# Mutations in a nanobody modelled against a PepSY domain-containing protein

The target was a PepSY domain-containing protein from Alphaproteobacteria, possibly a single domain of it.

Target sequence: MSTAVFGLFSSFGGLVANAQTSDVEDVKNLLAAQVRDQGHTCDEPQSATKEENLSKPDEEVWDLECEDATYRVKLVPDMAAEIEKIE

Starting nanobody, numbered sequentially along the chain: QVQLQESGGGLVQPGGSLRLSCIASGRTDSTRIMGWFRQVPGKERTFVSGIIWNSGSAYYVNSVKGRFTISRDRAKNTVYLQMNSLKPEDTAVYYCAAARFSGLKIYWGQGTQVTVSS

Predicted starting complex, target first:
């Protein structure tokens, strides 16, 4: 980290932010793949938001925003997701 | 728990090809999707490609469509990423990922460096 001045331009804060942000952004594209596999469109995934109020242990609910619609995805252990289009 | 081991990265000229492999071990029966992400230093990790384990359906980010092909070998618990027509913009650390949809857990490999440079 201290070997070169240009190395210090690579912000440590960027790497930390990438790790935290990556969890949400990583989820977005994987949810989109699952939604498409189950027969929905989801043209361009924009964001994914966990709905804490609707989620239970082992049955998390996520809202996946795609360009065409928003999909509510209920993740059930070892089963196909329950998907509702709510656009 | 799922453990992932990537291989196949390296240095290649623009227009060249590489094939990445990712071997999965441990409990994989809850895994629904495997895929590849990539990260350039100082930027967020971004999705490249994913494959639904059971159906074999493949998905790609637009920037790699027609150039990259994801596939899997269920007998070997392995996913592959064939990367053709490589561009300098494809330079990144490539991470194998496996998603378990009970509690939405993503398992990550160590990463393998791909460098596209003349």
């Amino acid at each position: 980290m201290s070997t070169a001045v240009f190395g210090l331009f690579s912000s440590f804060g960027g790497l930390v932010a990438n790790a935290q942000t990556s969890d949400v952004e990583d989820v977005k594209n994987l949810l989109a793949a699952q939604v498409r596999d189950q027969g929905h469109t989801c043209d361009e995934p924009q964001s994914a938001t966990k709905e804490e109020n609707l989620s239970k242990p082992d049955e998390e609910v996520w809202d996946l925003e795609c360009e065409d619609a928003t999909y509510r995805v209920k993740l059930v252990p070892d089963m196909a997701a329950e998907i509702e289009k709510i656009e | 728990q799922v453990q992932l081991q990537e291989s196949g990265g390296g240095l290649v000229q623009p227009g060249g090809s590489l094939r990445l492999s990712c071997i999965a071990s441990g409990r994989t029966d809850s895994t629904r999707i495997m895929g590849w992400f990539r990260q350039v230093p100082g930027k967020e990790r971004t999705f490249v490609s994913g494959i639904i384990w059971n159906s074999g359906s493949a998905y790609y980010v637009n920037s790699v469509k027609g150039r990259f092909t994801i596939s899997r070998d269920r007998a070997k618990n392995t996913v592959y990423l064939q990367m053709n027509s490589l561009k300098p913009e494809d330079t990144a650390v490539y991470y194998c990922a496996a998603a378990r949809f009970s509690g939405l857990k993503i398992y990550w490999g160590q990463g393998t460096q791909v460098t596209v440079s003349s």

All structures, and all verdicts on whether a mutation helped or harmed binding, were computed rather than measured.

## Positions across the three CDR loops

The first step combined I33V in the binder's CDR1 with I106V in its CDR3, and the variant ranked lower than the starting design, which served as the template. Each mutation removed one carbon from a branched hydrophobic side chain. Neither design could be placed on the target with confidence, so no particular contact could be blamed, and the template was retained.

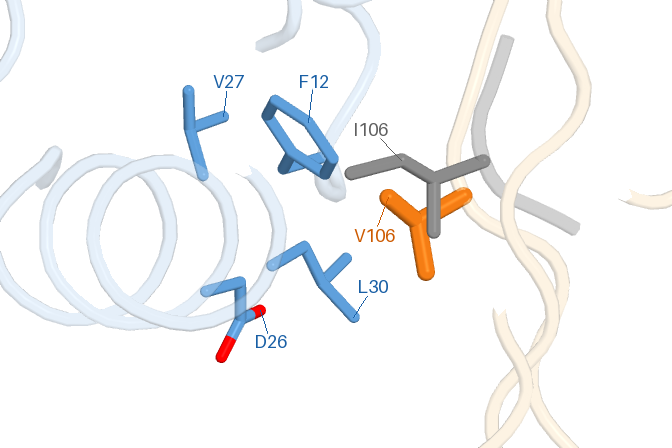
I106V is shown near target F12, D26, V27 and L30, with the old side chain in gray, the new one in orange and the target's residues in blue. Dashes in these pictures mark polar contacts in a single prediction; the text counts only contacts that most of the models share.

The second step, S55Y in CDR2, underperformed in silico. It exchanged a small hydroxyl side chain for a large aromatic one. The binder's position on the target remained uncertain, leaving no structural explanation, and the mutation was dropped.

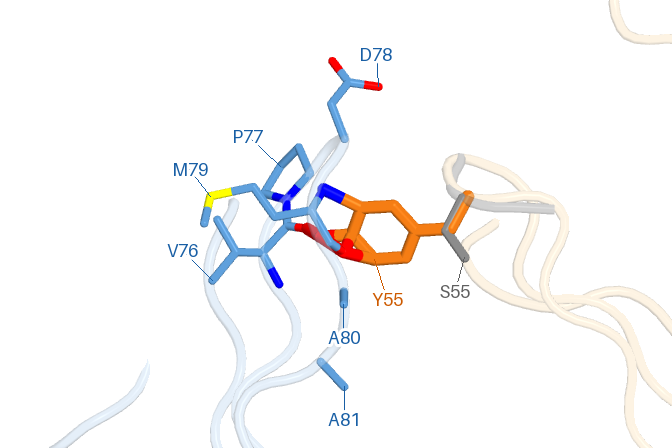
S55Y is shown beside target V76 through A81, with the old binder superimposed on the new pose.

The third step introduced L104F in CDR3, and the design ranked far better. Where the leucine version had lacked a reliable binding mode, F104 now rested against V27 and L31 of the target helix, W62 on a strand and L75 in a loop. These residues formed a hydrophobic patch, which a broad, flat ring probably covered more fully than leucine could. This variant became the template.

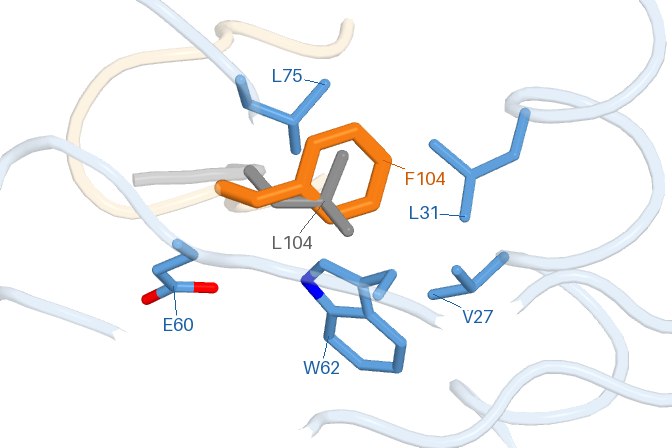
L104F is shown with target V27, L31, E60, W62 and L75.

In the fourth step, T31I in CDR1 ranked far lower than the new template. Neither threonine nor isoleucine made lasting contact with the target, and the differences appeared elsewhere. Binder F101 lost its contacts with target Q34 and L75, binder R32 moved against those same residues, and F104 reached target L30. The displacement of an aromatic ring by arginine may have been costly, although the contacts did not reveal how position 31 brought it about. T31 was kept.

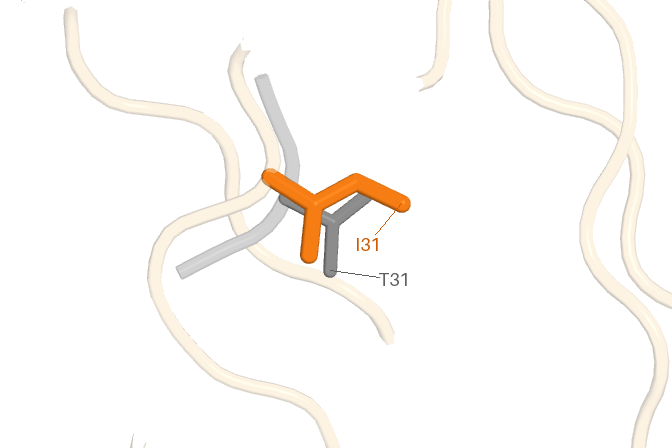
T31I is shown with no target residue close enough to be drawn.

The fifth step, S102N in CDR3, ranked worse. Serine had lain against target P77. Asparagine preserved that contact and both touched and hydrogen-bonded to target D58, while the binder shifted and F104 met target L30. The added contacts did not account for the result, though the shift suggested that the larger side chain fitted only at some cost to the overall arrangement. A new hydrogen bond need not be a net gain, since both partners give up water to form it. The template was unchanged.

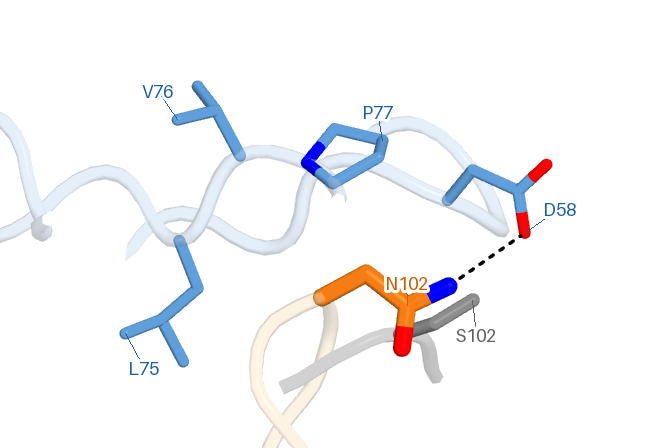
S102N is shown with target D58, L75, V76 and P77.

The sixth step placed I52M in CDR2 and was predicted to destabilize the complex substantially. Isoleucine had sat against A33 and D37 of the target helix. Methionine touched both and extended to target Q34, but binder Y59 lost its hydrogen bond to the backbone of target D37. The longer, more flexible side chain plausibly disturbed the close fit of CDR2 against the helix, and I52 was retained.

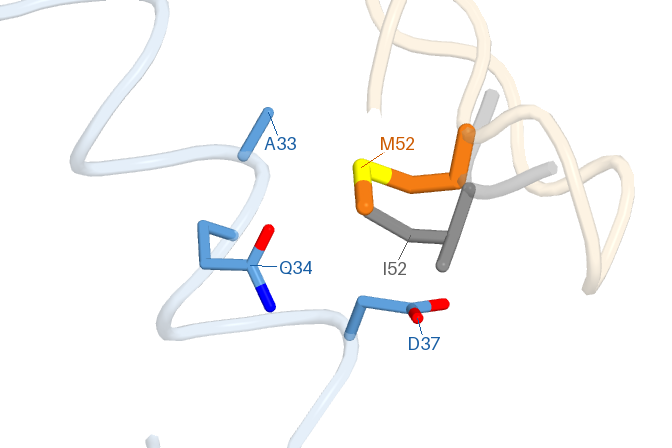
I52M is shown with target A33, Q34 and D37.

## CDR3 residues 101 to 103

The seventh step paired F101W with S102A, and the variant outperformed the template in silico. F101 had contacted target Q34, L75 and A81. W101 gave up A81, kept the other contacts, reached L30 and L31 on the target helix and formed a hydrogen bond to Q34. Tryptophan offers both a wide nonpolar face and a ring NH, a combination suited to leucines lying beside a glutamine. A102 stayed against target P77, as serine had, and F104 gained contact with target E60. The indole was an attractive explanation, but neither mutation was tested alone, so the credit belonged to the pair. Both were carried forward.

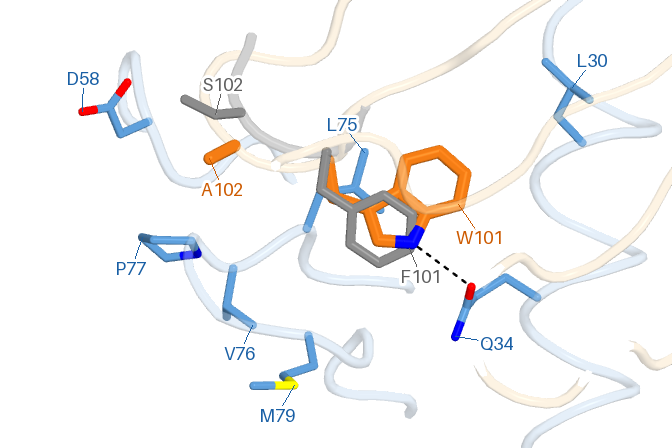
F101W and S102A are shown with target L30, Q34, D58, L75, V76, P77 and M79.

The eighth step made G103P in the same loop, and the design ranked higher. Like glycine, proline only grazed target P57 and D58. Its neighbour A102, however, now lay against target D58 and V76 as well as P77. Proline restricts the backbone where glycine leaves it free, so it may have held CDR3 in a shape that matched the target's loops. The template now carried W101, A102, P103 and F104.

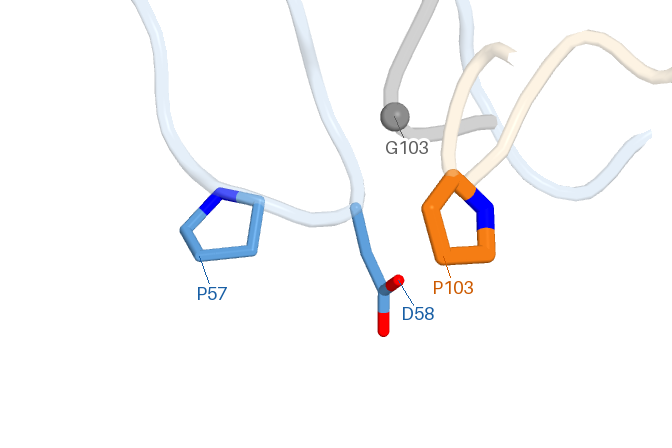
G103P is shown beside target P57 and D58.

## Binder positions 29, 33 and 99

In the ninth step, D29S and I33V, both in CDR1, left the ranking essentially unchanged. Binder position 29 had no persistent contact with the target as either aspartate or serine. I33 had rested on target L30, whereas the shorter valine only brushed target L30, A33 and Q34. Binder E44, in the framework, also came close to target D23, bringing like charges together. These differences had no evident net effect, and the template was kept.

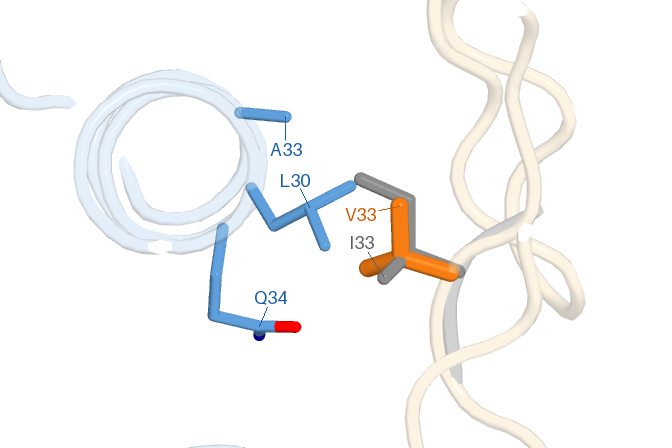
I33V is shown with target L30, A33 and Q34, with the old binder superimposed on the new pose.

The tenth step combined I33L in CDR1 with A99L in CDR3, and the variant ranked far worse. In the template, I33 lay against target L30 and A99 just reached the same residue. With leucine at both positions, the complex could no longer be modelled with confidence. Crowding around L30 was a possible cause, but this step could not separate the mutations, and neither was adopted.

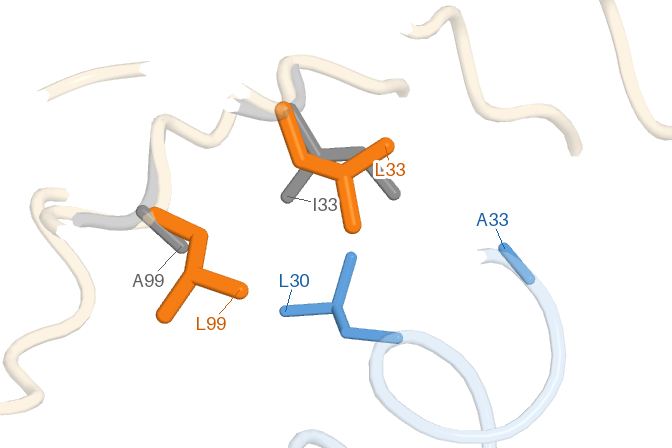
I33L and A99L are shown with target L30 and A33.

The eleventh step tested I33V alone, and it ranked level with the template. Firm contact with target L30 again gave way to glancing contacts with target L30, A33 and Q34. The extra carbon of isoleucine therefore seemed dispensable in this template, and the neutral result of the ninth step implied that D29S had also mattered little. With no gain from valine, I33 remained.

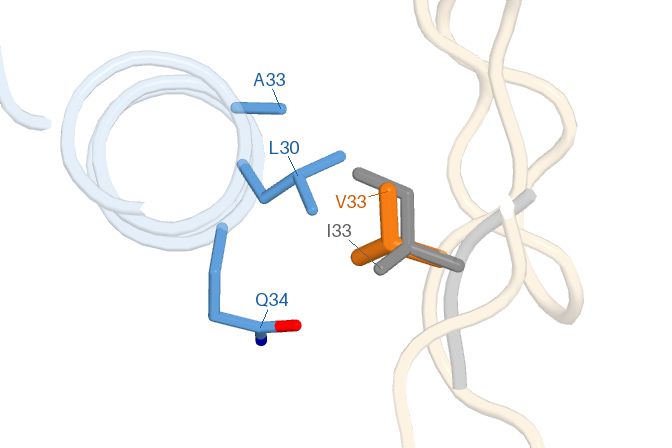
I33V is shown with target L30, A33 and Q34.

## CDR2 and the neighbouring loops

The twelfth step joined N54K in CDR2 to A102G in CDR3, and the design ranked lower. N54 had lain against target M79, but lysine found no steady partner. Glycine, lacking the methyl group of alanine, lost target V76 and kept only faint contact with D58 and P77. Binder W101 also lost its contacts with target L30 and L31 and its hydrogen bond to Q34. A more mobile CDR3 could have unseated the tryptophan, although the loss at M79 might equally have contributed. Both mutations were discarded.

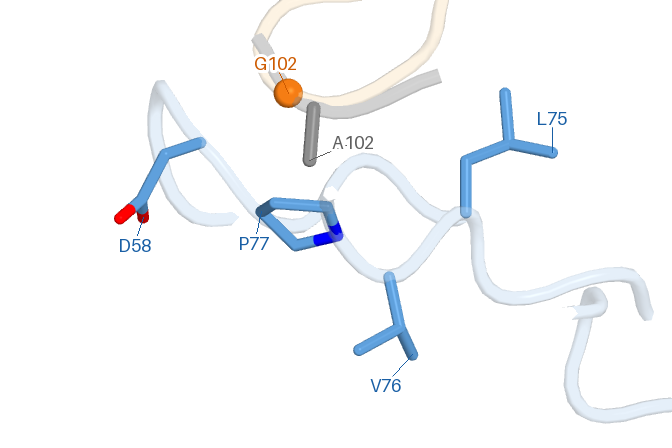
A102G is shown with target D58, L75, V76 and P77.

The thirteenth step, Y59W in CDR2, underperformed in silico by a wide margin. Tyrosine had lain along A33, R36 and D37 of the target helix and hydrogen-bonded to the D37 backbone. Tryptophan retained only the contact with R36. Binder R32 also moved its hydrogen bond from the backbone of target D78 to that of M79, and binder I33 gained contact with target Q34. The bulkier indole, with no hydroxyl, apparently could not reproduce the fit or the bonding geometry of tyrosine, so Y59 stayed.

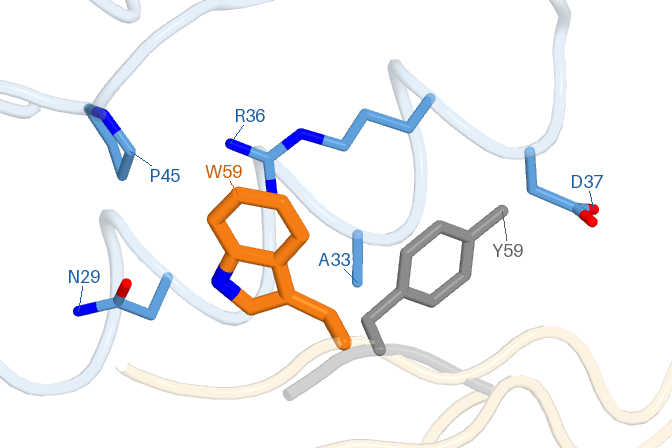
Y59W is shown with target N29, A33, R36, D37 and P45.

The fourteenth step combined T31I and I33V in CDR1, and the variant ranked about the same as the template. Position 31 again stayed clear of the target, and V33 made only slight contact with target L30, on which isoleucine had rested. The large penalty of T31I in the fourth step did not recur. Its effect evidently depended on context, whether the altered CDR3 or the accompanying valine. The template was retained.

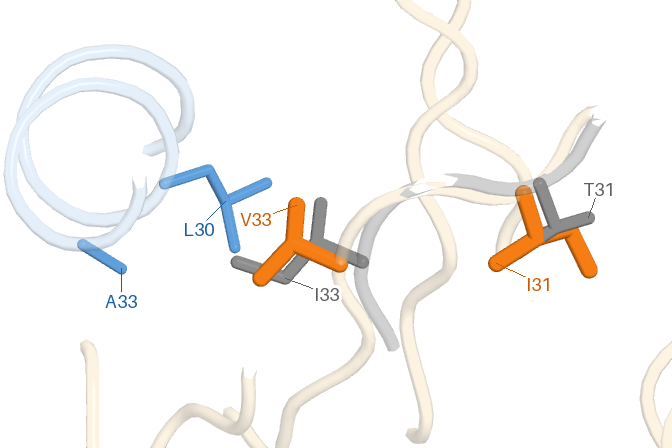
I33V and T31I are shown with target L30 and A33.

In the fifteenth step, N54S in CDR2 and P103M in CDR3 were together predicted to destabilize the complex markedly. Serine lost the contact that N54 had made with target M79, methionine lost the light touch of P103 on target P57 and D58, and the binder shifted. Binder R32 gave up its hydrogen bond to the target D78 backbone and its packing against M79, instead touching Q34 and bonding to the backbones of V76 and M79. W101 lost contact with target L30. Removing the proline may have relaxed CDR3, but its effect could not be separated from that of N54S. Neither was kept.

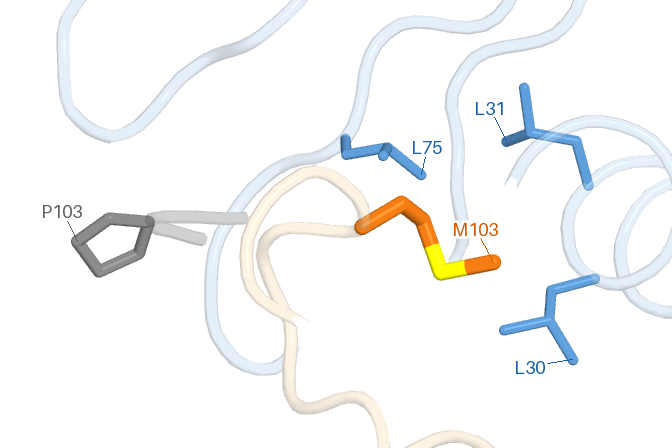
P103M is shown with target L30, L31 and L75, with the old binder superimposed on the new pose.

The sixteenth step made A99L alone in CDR3, and the design ranked far lower. Leucine pressed against target L30, which alanine had only skimmed, but the binder shifted and W101 lost its own contact with L30. Binder R32 slipped off the target M79 side chain and transferred its hydrogen bond from the D78 backbone to that of M79. The larger residue probably acted as a wedge, improving its own contact at the expense of others. A99L could thus have accounted for much of the decline in the tenth step, and alanine was retained.

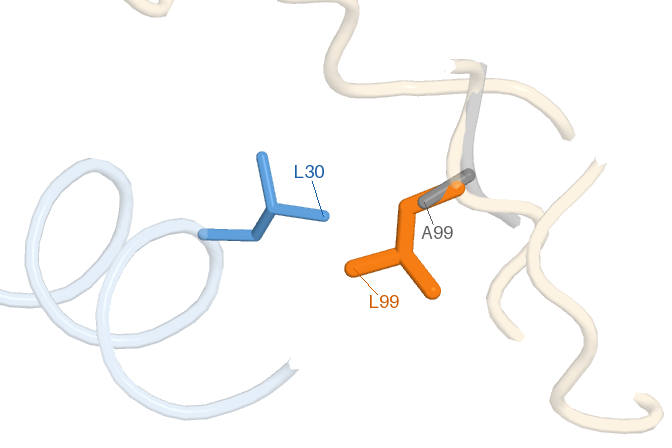
A99L is shown with target L30, with the old binder superimposed on the new pose.

## What the target wants from a binder

The best design was the template established in the eighth step, carrying F101W, S102A, G103P and L104F. It ranked far better than the starting nanobody, and its interface was predicted with confidence.

Final sequence: QVQLQESGGGLVQPGGSLRLSCIASGRTDSTRIMGWFRQVPGKERTFVSGIIWNSGSAYYVNSVKGRFTISRDRAKNTVYLQMNSLKPEDTAVYYCAAARWAPFKIYWGQGTQVTVSS

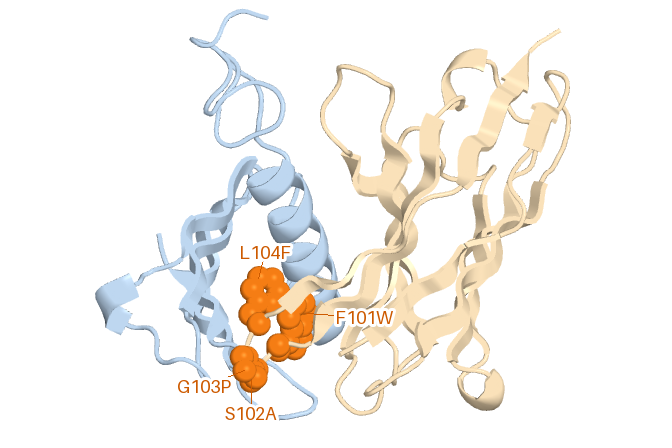
The whole final complex is shown with the target in pale blue, the binder in pale orange and the side chains that differ from the start as orange spheres.

The predictions favored aromatic CDR3 residues on the target's hydrophobic patch. Binder F104, whose introduction gave the largest step up in ranking, finally lay against target V27, E60, W62 and L75. W101 covered target L30, L31 and L75 and hydrogen-bonded to Q34. Between them, the preferred loop had a small alanine at 102, against target D58, V76 and P77, and a rigid proline at 103.

Along the target helix, the models favored compact I52 and the phenol of Y59 near A33 and D37, with binder S55 and S57 also hydrogen-bonding to D37. Binder position 33 accepted isoleucine or valine beside target L30. Binder F37, F47, I106 and W108 covered the stretch around target D26, N29 and L30, and binder R45 formed a salt bridge with D26, although none of these was varied alone. On the target loop, binder R32 bonded to the D78 backbone and, with N54, lay against M79.

The predictions argued against leucine at binder position 99, methionine at 52, tryptophan at 59 and asparagine at 102. Paired mutations that removed N54 along with A102 or P103 were also disfavored, and isoleucine at 31 was at best neutral. Extra local contact was best avoided where it displaced W101, moved R32 off the target loop or broke the hydrogen bond of Y59.